Biochemist: The target is a nuclear transport factor 2 family protein from Actinomycetes.

Target sequence: MTTTSATPTLVELSRKVAELSDRVRELTDRSEISTLVDAYFLSMDRRRFDSETVASLFTPDVTFDFPVGGSDLSDYAEAFGEVFGWYKFTHHVSGNHIVRLDGDRATLRWNAIMVHVHSDATVTARGLEPGARFDTGGVFEAEAVRTADGWRFRRLVLTDEVGWTNGTPPPAGPAL

Starting minibinder sequence: MSELKKQHAAAWIEYLATSREFGDVFLNTNDKKELKRLTKKADELFQLQIRLHKQYSKEDREAQ

Predicted starting complex, target first:
Amino acid sequence: MTTTSATPTLVELSRKVAELSDRVRELTDRSEISTLVDAYFLSMDRRRFDSETVASLFTPDVTFDFPVGGSDLSDYAEAFGEVFGWYKFTHHVSGNHIVRLDGDRATLRWNAIMVHVHSDATVTARGLEPGARFDTGGVFEAEAVRTADGWRFRRLVLTDEVGWTNGTPPPAGPAL
Amino acid sequence: MSELKKQHAAAWIEYLATSREFGDVFLNTNDKKELKRLTKKADELFQLQIRLHKQYSKEDREAQ
Repeated sequence: MTTTSATPTLVELSRKVAELSDRVRELTDRSEISTLVDAYFLSMDRRRFDSETVASLFTPDVTFDFPVGGSDLSDYAEAFGEVFGWYKFTHHVSGNHIVRLDGDRATLRWNAIMVHVHSDATVTARGLEPGARFDTGGVFEAEAVRTADGWRFRRLVLTDEVGWTNGTPPPAGPAL
Repeated sequence: MSELKKQHAAAWIEYLATSREFGDVFLNTNDKKELKRLTKKADELFQLQIRLHKQYSKEDREAQ
């Protein structure tokens, strides 16, 4: 006995498979984009500014709009390598990811908390207490695109929407 | 790029130059008076670039 209208036809099953495949793709895309955010933050804490890491995160034409300068890849490694070299370590935390997918493009935003612990050299040179920090927070906005090798950022902006700083900013010193 | 963005970029460049000078003085002479002067200058430039970034971010949002 076949059930009546509840028994799917081959056409109905093919349509359902296509719908499920589209849903799986959407969920996978959201997961990959959120992982891309956290991979980007992790790369800064691990000071990975090499070309392989950069290519895993960004399109070649990526642009940046950050308070700490730098606008594209031409000087990314030098600019951010110098800045993160000021600190003993950093800890970048993302949260509240909101992703808006549009096919092979996405826009997204997340909250960031960014902790910078001063190096021993900076503590000595500035007369600070051991463990002195410079903390920042704010909202990132970004555009990402699907490439043959996965999702990549094409534009990143650290907005000042709810931006804050706390603690002692460095003079930029040598990374001792 | 807007005038505020140009001013921000200039303040950031000068901040980096001041910060490198601080490092050079610390490593070569450790001149405490000069280190204090450079710290004050760097702090002022850092706060200036923060204010300029806040201003042009606000203008960019309002223009959208």

Structural biologist: All structures and outcomes here come from computational prediction, not measurement.

Biochemist: What does L16F/F22A/L27A, in the binder's first helix, do?

Structural biologist: It is disfavored by the calculation. In the starting design, L16 rests on the target's W86, F22 on its A125, R126 and P171, and L27 on its P174 and L176. The alanines may remove useful nonpolar surface, but the variant cannot be placed reliably, so its contacts are unknown.

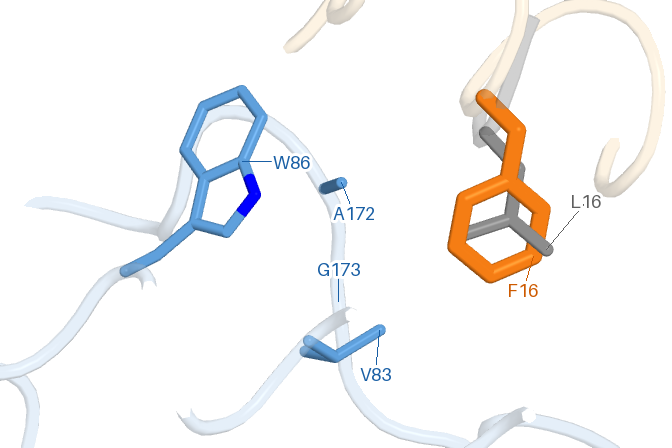
L16F near target V83 and W86, with the old side chain gray, the new one orange and target residues blue. Throughout, dashed lines are the polar contacts of just the one model drawn; a bond that most other predictions lack is treated as absent in the text.

Biochemist: And F26Y/T39E/S57R, again from the starting design?

Structural biologist: That is a predicted gain and becomes the baseline. On the second helix, E39 adds a salt bridge to target R126, which threonine only lay against. Where serine grazed target D160, R57 contacts V157 and D160 and pairs with D65, despite the target's positive R155 nearby. Y26 keeps target A125 and trades T124 for P174. Complementary charges plausibly help, though no change is isolated.

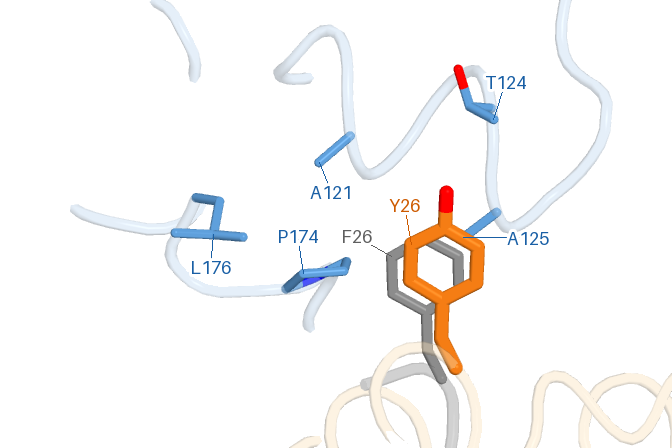
F26Y beside target T124, A125 and P174.

Biochemist: How does S19A/F22Y/F46Y fare on that baseline?

Structural biologist: The calculation disfavors it. A19 keeps target W86 and A172 and adds a backbone hydrogen bond to G173. Y22 exchanges target R126 for A172, and Y46 exchanges P169 for P170. The added hydroxyls may suit these largely nonpolar patches poorly.

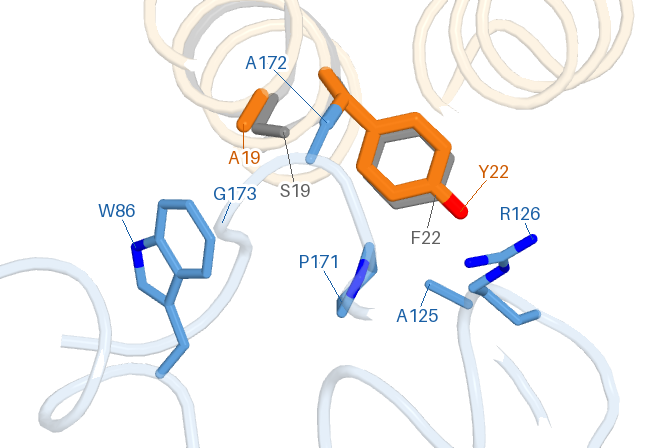
F22Y and S19A with target W86, A125, R126 and A172.

Biochemist: What about E39N/R57G?

Structural biologist: A large predicted loss, with no dependable model of the complex. Neither asparagine nor glycine can keep the baseline's salt bridges to target R126 and D65, which suggests those charges matter. Glycine may also loosen the second helix.

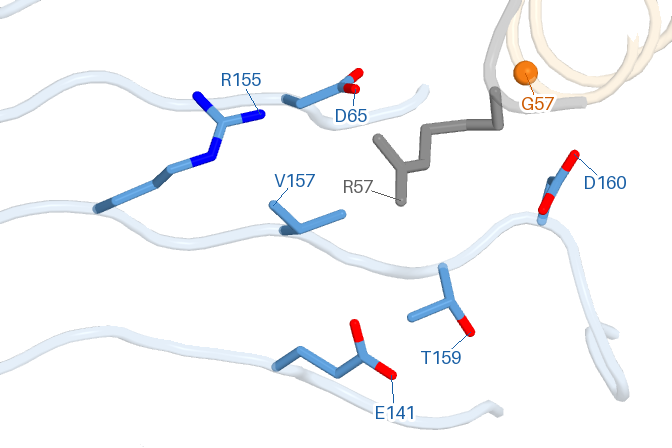
R57G near target D65, V157 and D160.

Biochemist: What comes of F22Y/L27F/D60H?

Structural biologist: It is a predicted loss. Y22 hydrogen-bonds to the backbone of target A125 but leaves R126, and F27 lacks leucine's contacts with target P174 and L176. H60 removes a negative charge near target D65, which gains a salt bridge with binder K5 but loses its hydrogen bond to binder Y56. The lost packing may outweigh the new polar contacts.

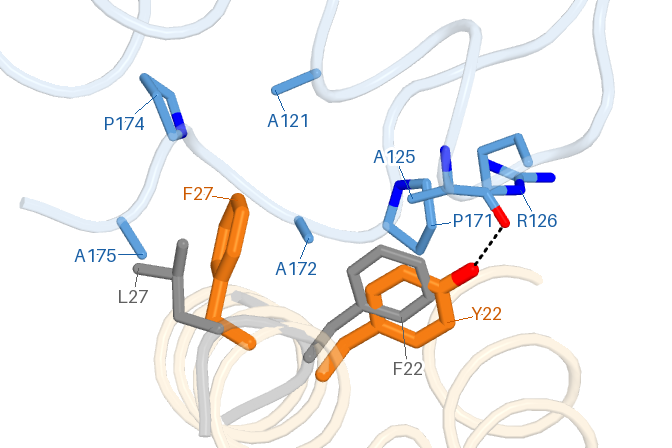
F22Y and L27F with target A125, R126 and P174.

Biochemist: And I50V/Y56W, in the second helix?

Structural biologist: This pair is disfavored. Position 50 makes no lasting contact with either side chain. W56 still lies against target D65 but loses tyrosine's hydrogen bond to it, a plausible cost beside a carboxylate.

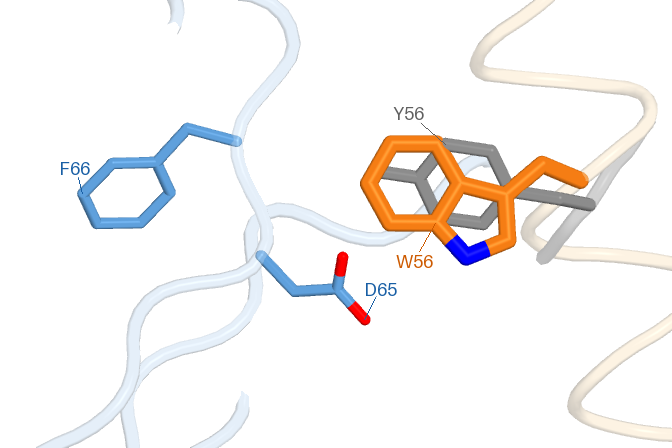
Y56W beside target D65 and F66.

Biochemist: What happens with Y15L/Y26M/A42G?

Structural biologist: The prediction is essentially unchanged, so the baseline stays. L15 gives up tyrosine's contacts with target W86 and P170, and G42 only brushes P171, where alanine sat against it. M26 keeps target A125 and reaches A121 and G173 instead of P174. Either the flexible methionine compensates or the lost contacts contribute little.

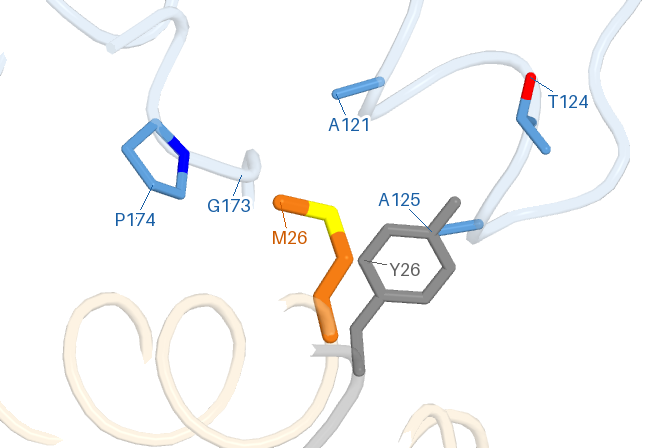
Y26M among target A121, A125, G173 and P174.

Biochemist: How about E39D/A42E/R61W?

Structural biologist: The calculation strongly disfavors it and settles on no clear binding arrangement. D39 shortens the side chain that paired with target R126, E42 puts a charge where alanine met target P171, and W61 cannot keep arginine's salt bridge to target D160. Any of these could contribute.

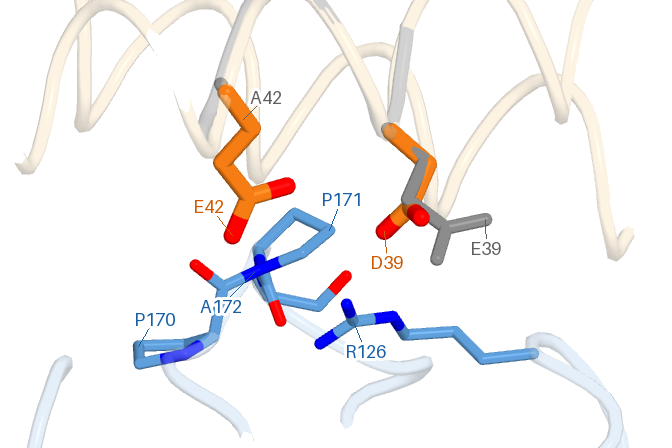
A42E and E39D laid onto the earlier design's pose, near target R126 and P171.

Biochemist: What does S19W/G23F/E39D give?

Structural biologist: A predicted loss. W19 leaves target W86 for R126 and P171, while F23 spreads over target A125, P171, G173 and L176, far more than glycine reached. D39 keeps the salt bridge to target R126 without the packing. Binder W12 and Y15 also lose contacts, so the bulky rings may shift how the first helix sits.

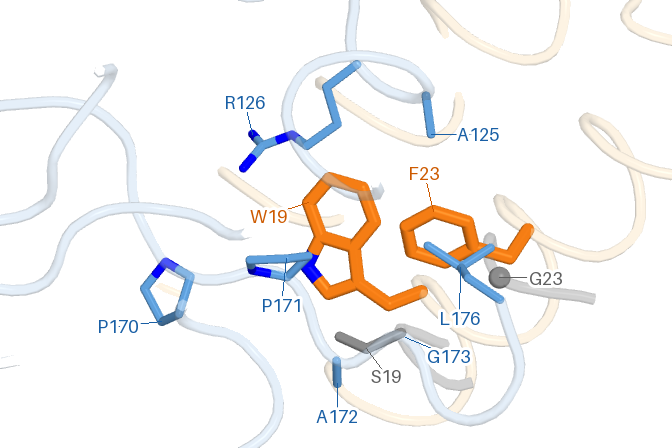
S19W and G23F with target A125, R126, P171 and L176.

Biochemist: And the trial with A42L/D60L?

Structural biologist: It is disfavored. Alanine fits against target P171, but L42 finds no stable contact, hinting that this spot suits a small residue. L60 removes the like charge near target D65, yet binder Y56 loses its hold on that aspartate.

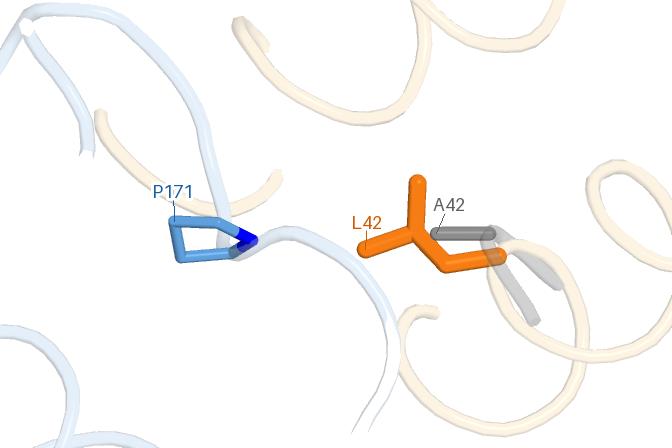
A42L beside target P171.

Biochemist: Where does L27F/H53Y/R57Y land?

Structural biologist: It is a large predicted loss, and the complex is too uncertain to read. In the baseline, H53 hydrogen-bonds to target D65 beside F66 and P67, and R57 forms a salt bridge with the same aspartate. Neutral, bulky tyrosines probably serve this acidic patch poorly, though F27, where leucine met target P174 and L176, may share the blame.

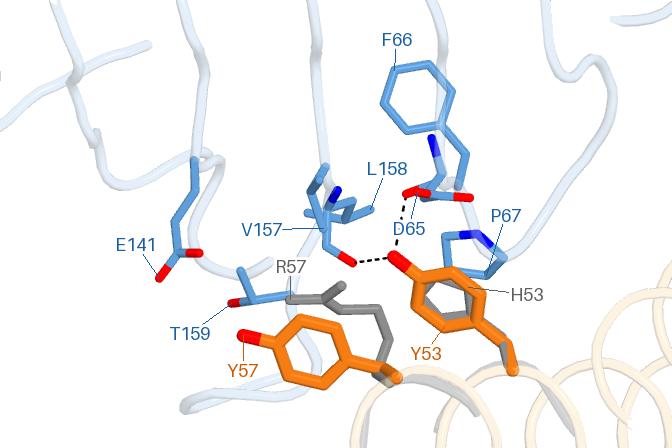
H53Y and R57Y near target D65, F66, P67 and V157.

Biochemist: What about L16R/L27I?

Structural biologist: The calculation favors it, and both changes enter the baseline. L16 touched only target W86, whereas R16 forms salt bridges with target D75 and E82 and lies along A79 and V83. Arginine seems well suited, with a stem for the nonpolar surface and a charged tip for the acids. I27 keeps target L176 but loses P174 in this model.

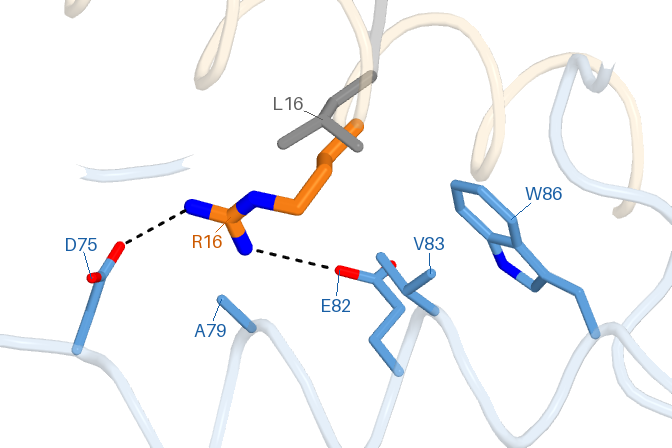
L16R with target D75, A79, E82, V83 and W86.

Biochemist: How does S19G/F22L/F46W compare with that?

Structural biologist: It comes out as a predicted loss. G19 loses serine's hydrogen bond to the backbone of target A172, and L22 moves off target A125 and R126 onto P171. W46 covers the same target residues as phenylalanine, V68, F134, P169 and P170, so the cost more likely lies in the first helix.

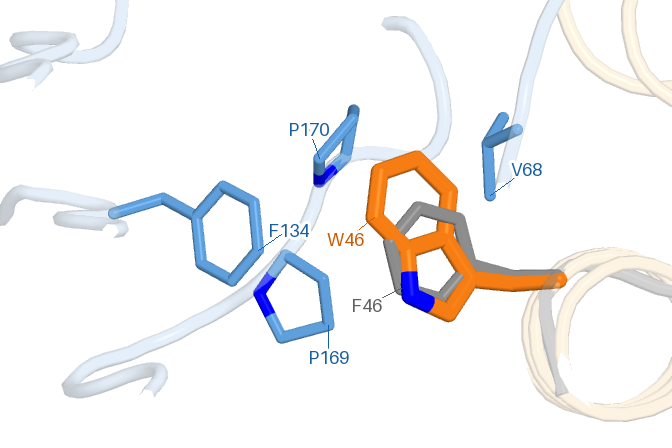
F46W against target V68, F134, P169 and P170.

Biochemist: And F22M/Y26F/Q49M?

Structural biologist: About level, and not carried forward. F26 touches target A125 and P174 just as tyrosine did, suggesting the hydroxyl is dispensable, and M49 meets target V68 as glutamine did. M22 leaves target A125 and R126 for P171, so that shift can be tolerated, at least in this combination.

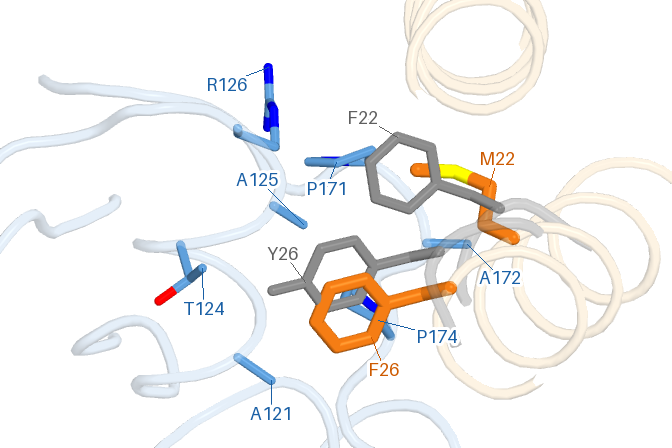
Y26F and F22M with target A125, R126, P171 and P174.

Biochemist: What is the result of R16Y/Y26S/Q49W?

Structural biologist: It is strongly disfavored, with no trustworthy placement of the binder. Y16 cannot form arginine's salt bridges to target D75 and E82, S26 lacks the ring that covered target A125 and P174, and W49 may crowd target V68. Their effects cannot be separated.

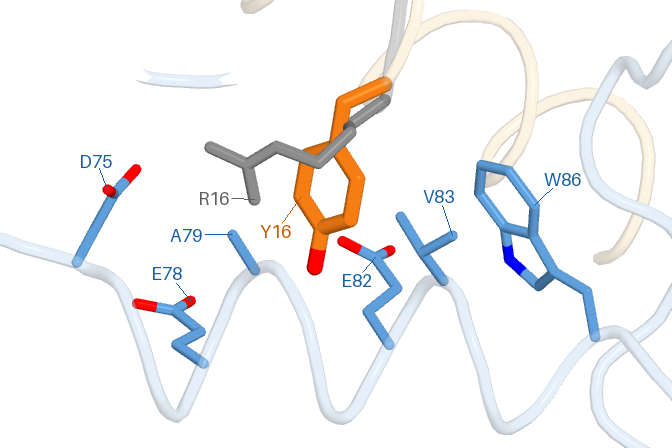
R16Y laid onto the earlier design's pose, near target D75, E82 and W86.

Biochemist: What does Q49M/I50L/H53R do?

Structural biologist: It brings a predicted gain and becomes the baseline. H53 already touched target D65, F66 and P67. R53 keeps that packing, forms salt bridges with target D65 and D160, and hydrogen-bonds to the backbone of D65 and L158. L50 settles on target P67, which isoleucine only skimmed, and M49 stays on V68. A long cation between the acids is the likeliest explanation, though it is not tested alone.

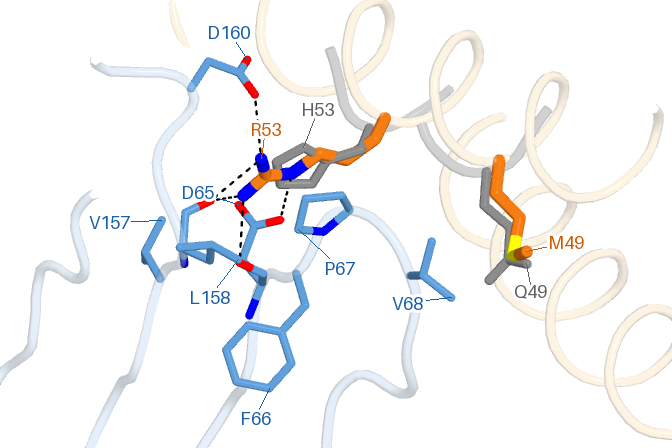
H53R and Q49M with target D65, V68, L158 and D160.

Biochemist: And S19L/R53H?

Structural biologist: That is disfavored by the calculation. H53 keeps a hydrogen bond to target D65 but gives up the salt bridges and the bond to L158, consistent with arginine being useful. However, L19 also trades serine's hydrogen bond to target A172 for broader packing and a backbone bond to G173, and binder Y15 comes off target W86.

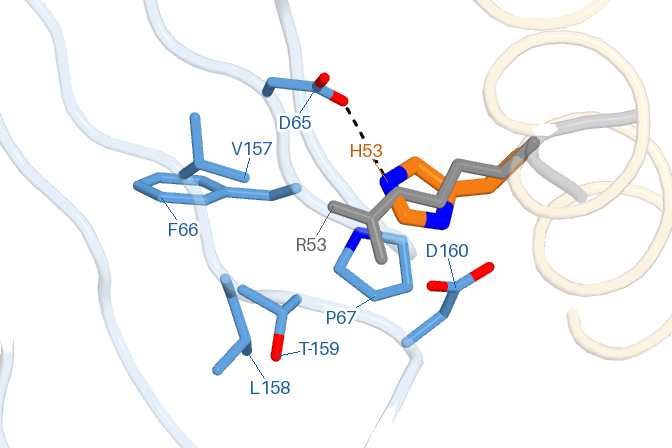
R53H near target D65, P67, L158 and D160.

Biochemist: How does I27L/L50F turn out?

Structural biologist: There is no appreciable predicted difference, and the baseline stands. In these models either side chain at 27 rests on target P174. F50 keeps target P67 and adds V68, but the extra contact brings no evident benefit.

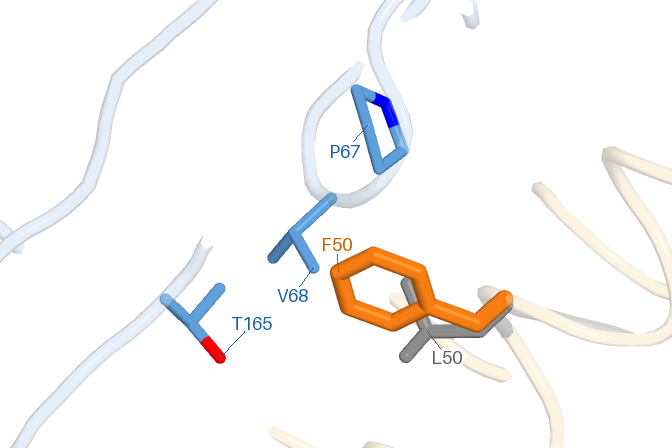
L50F beside target P67 and V68.

Biochemist: What about F22I/Y26W/E39D?

Structural biologist: The predicted loss is large. F22 nestled among target A125, R126, P171 and A172, whereas I22 reaches only P174. W26 leaves target A125 for A121 and L176, and D39 keeps its salt bridge to target R126 but lies against P171 instead. Binder S19 also loses its hydrogen bond to target A172. Uncovering the A125 and R126 patch may contribute, though the contacts do not clearly explain the size of the loss.

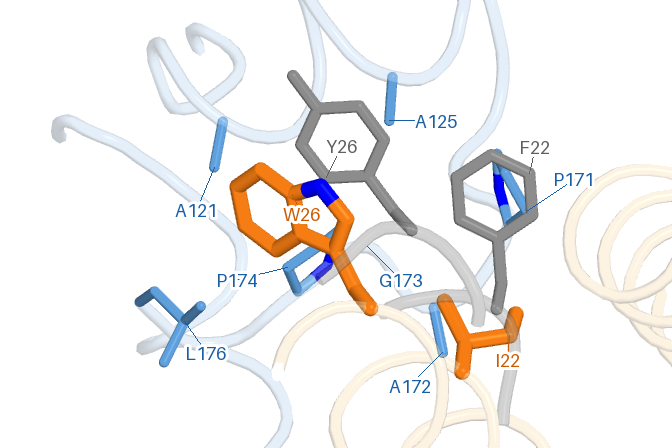
Y26W and F22I with target A121, A125, P174 and L176.

Biochemist: Which design is best overall?

Structural biologist: The one carrying L16R/F26Y/L27I/T39E/Q49M/I50L/H53R/S57R. It is a large predicted gain over the start, with a confidently modelled interface.

Final sequence: MSELKKQHAAAWIEYRATSREFGDVYINTNDKKELKRLEKKADELFQLMLRLRKQYRKEDREAQ

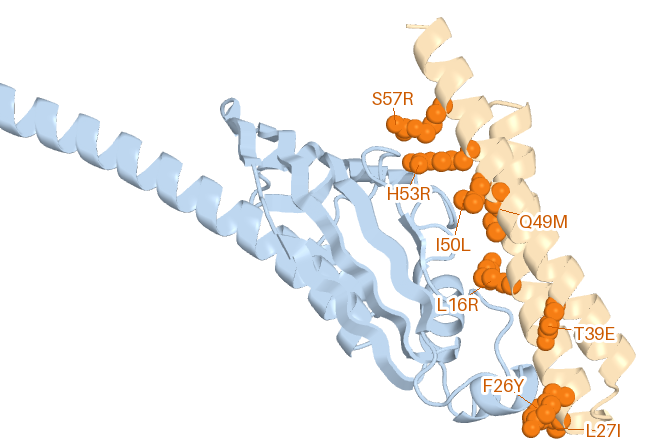
The whole final complex, with the target pale blue, the binder pale orange and side chains that differ from the start as orange spheres.

Biochemist: So what does this target want from a binder?

Structural biologist: The predictions favor long, complementary charged side chains around a nonpolar core, although every trial combined changes, so individual preferences are inferences. Binder R16 pairs with target D75 and E82, R53 with target D65 and D160, R57 with target D65, and E39 with target R126. Binder Y56 adds a hydrogen bond to D65.

For packing, they favor binder F22 against target A125, R126 and P171, and F46 against target V68 and F134. Binder positions 19 and 42 seem best kept small, with serine bonding to the backbone of target A172 and alanine meeting P171. Binder H8, W12 and R20 engage target P67, V68 and E82 respectively, but were never varied. There is latitude elsewhere: tyrosine, phenylalanine or methionine at 26, leucine or isoleucine at 27, glutamine or methionine at 49, and leucine or phenylalanine at 50.

The predictions argue against replacing the arginines at 16, 53 and 57, shortening E39, adding bulk at 19 or 42, or putting phenylalanine at 27 or tryptophan at 56. Every replacement of F22 except methionine also came with a predicted loss.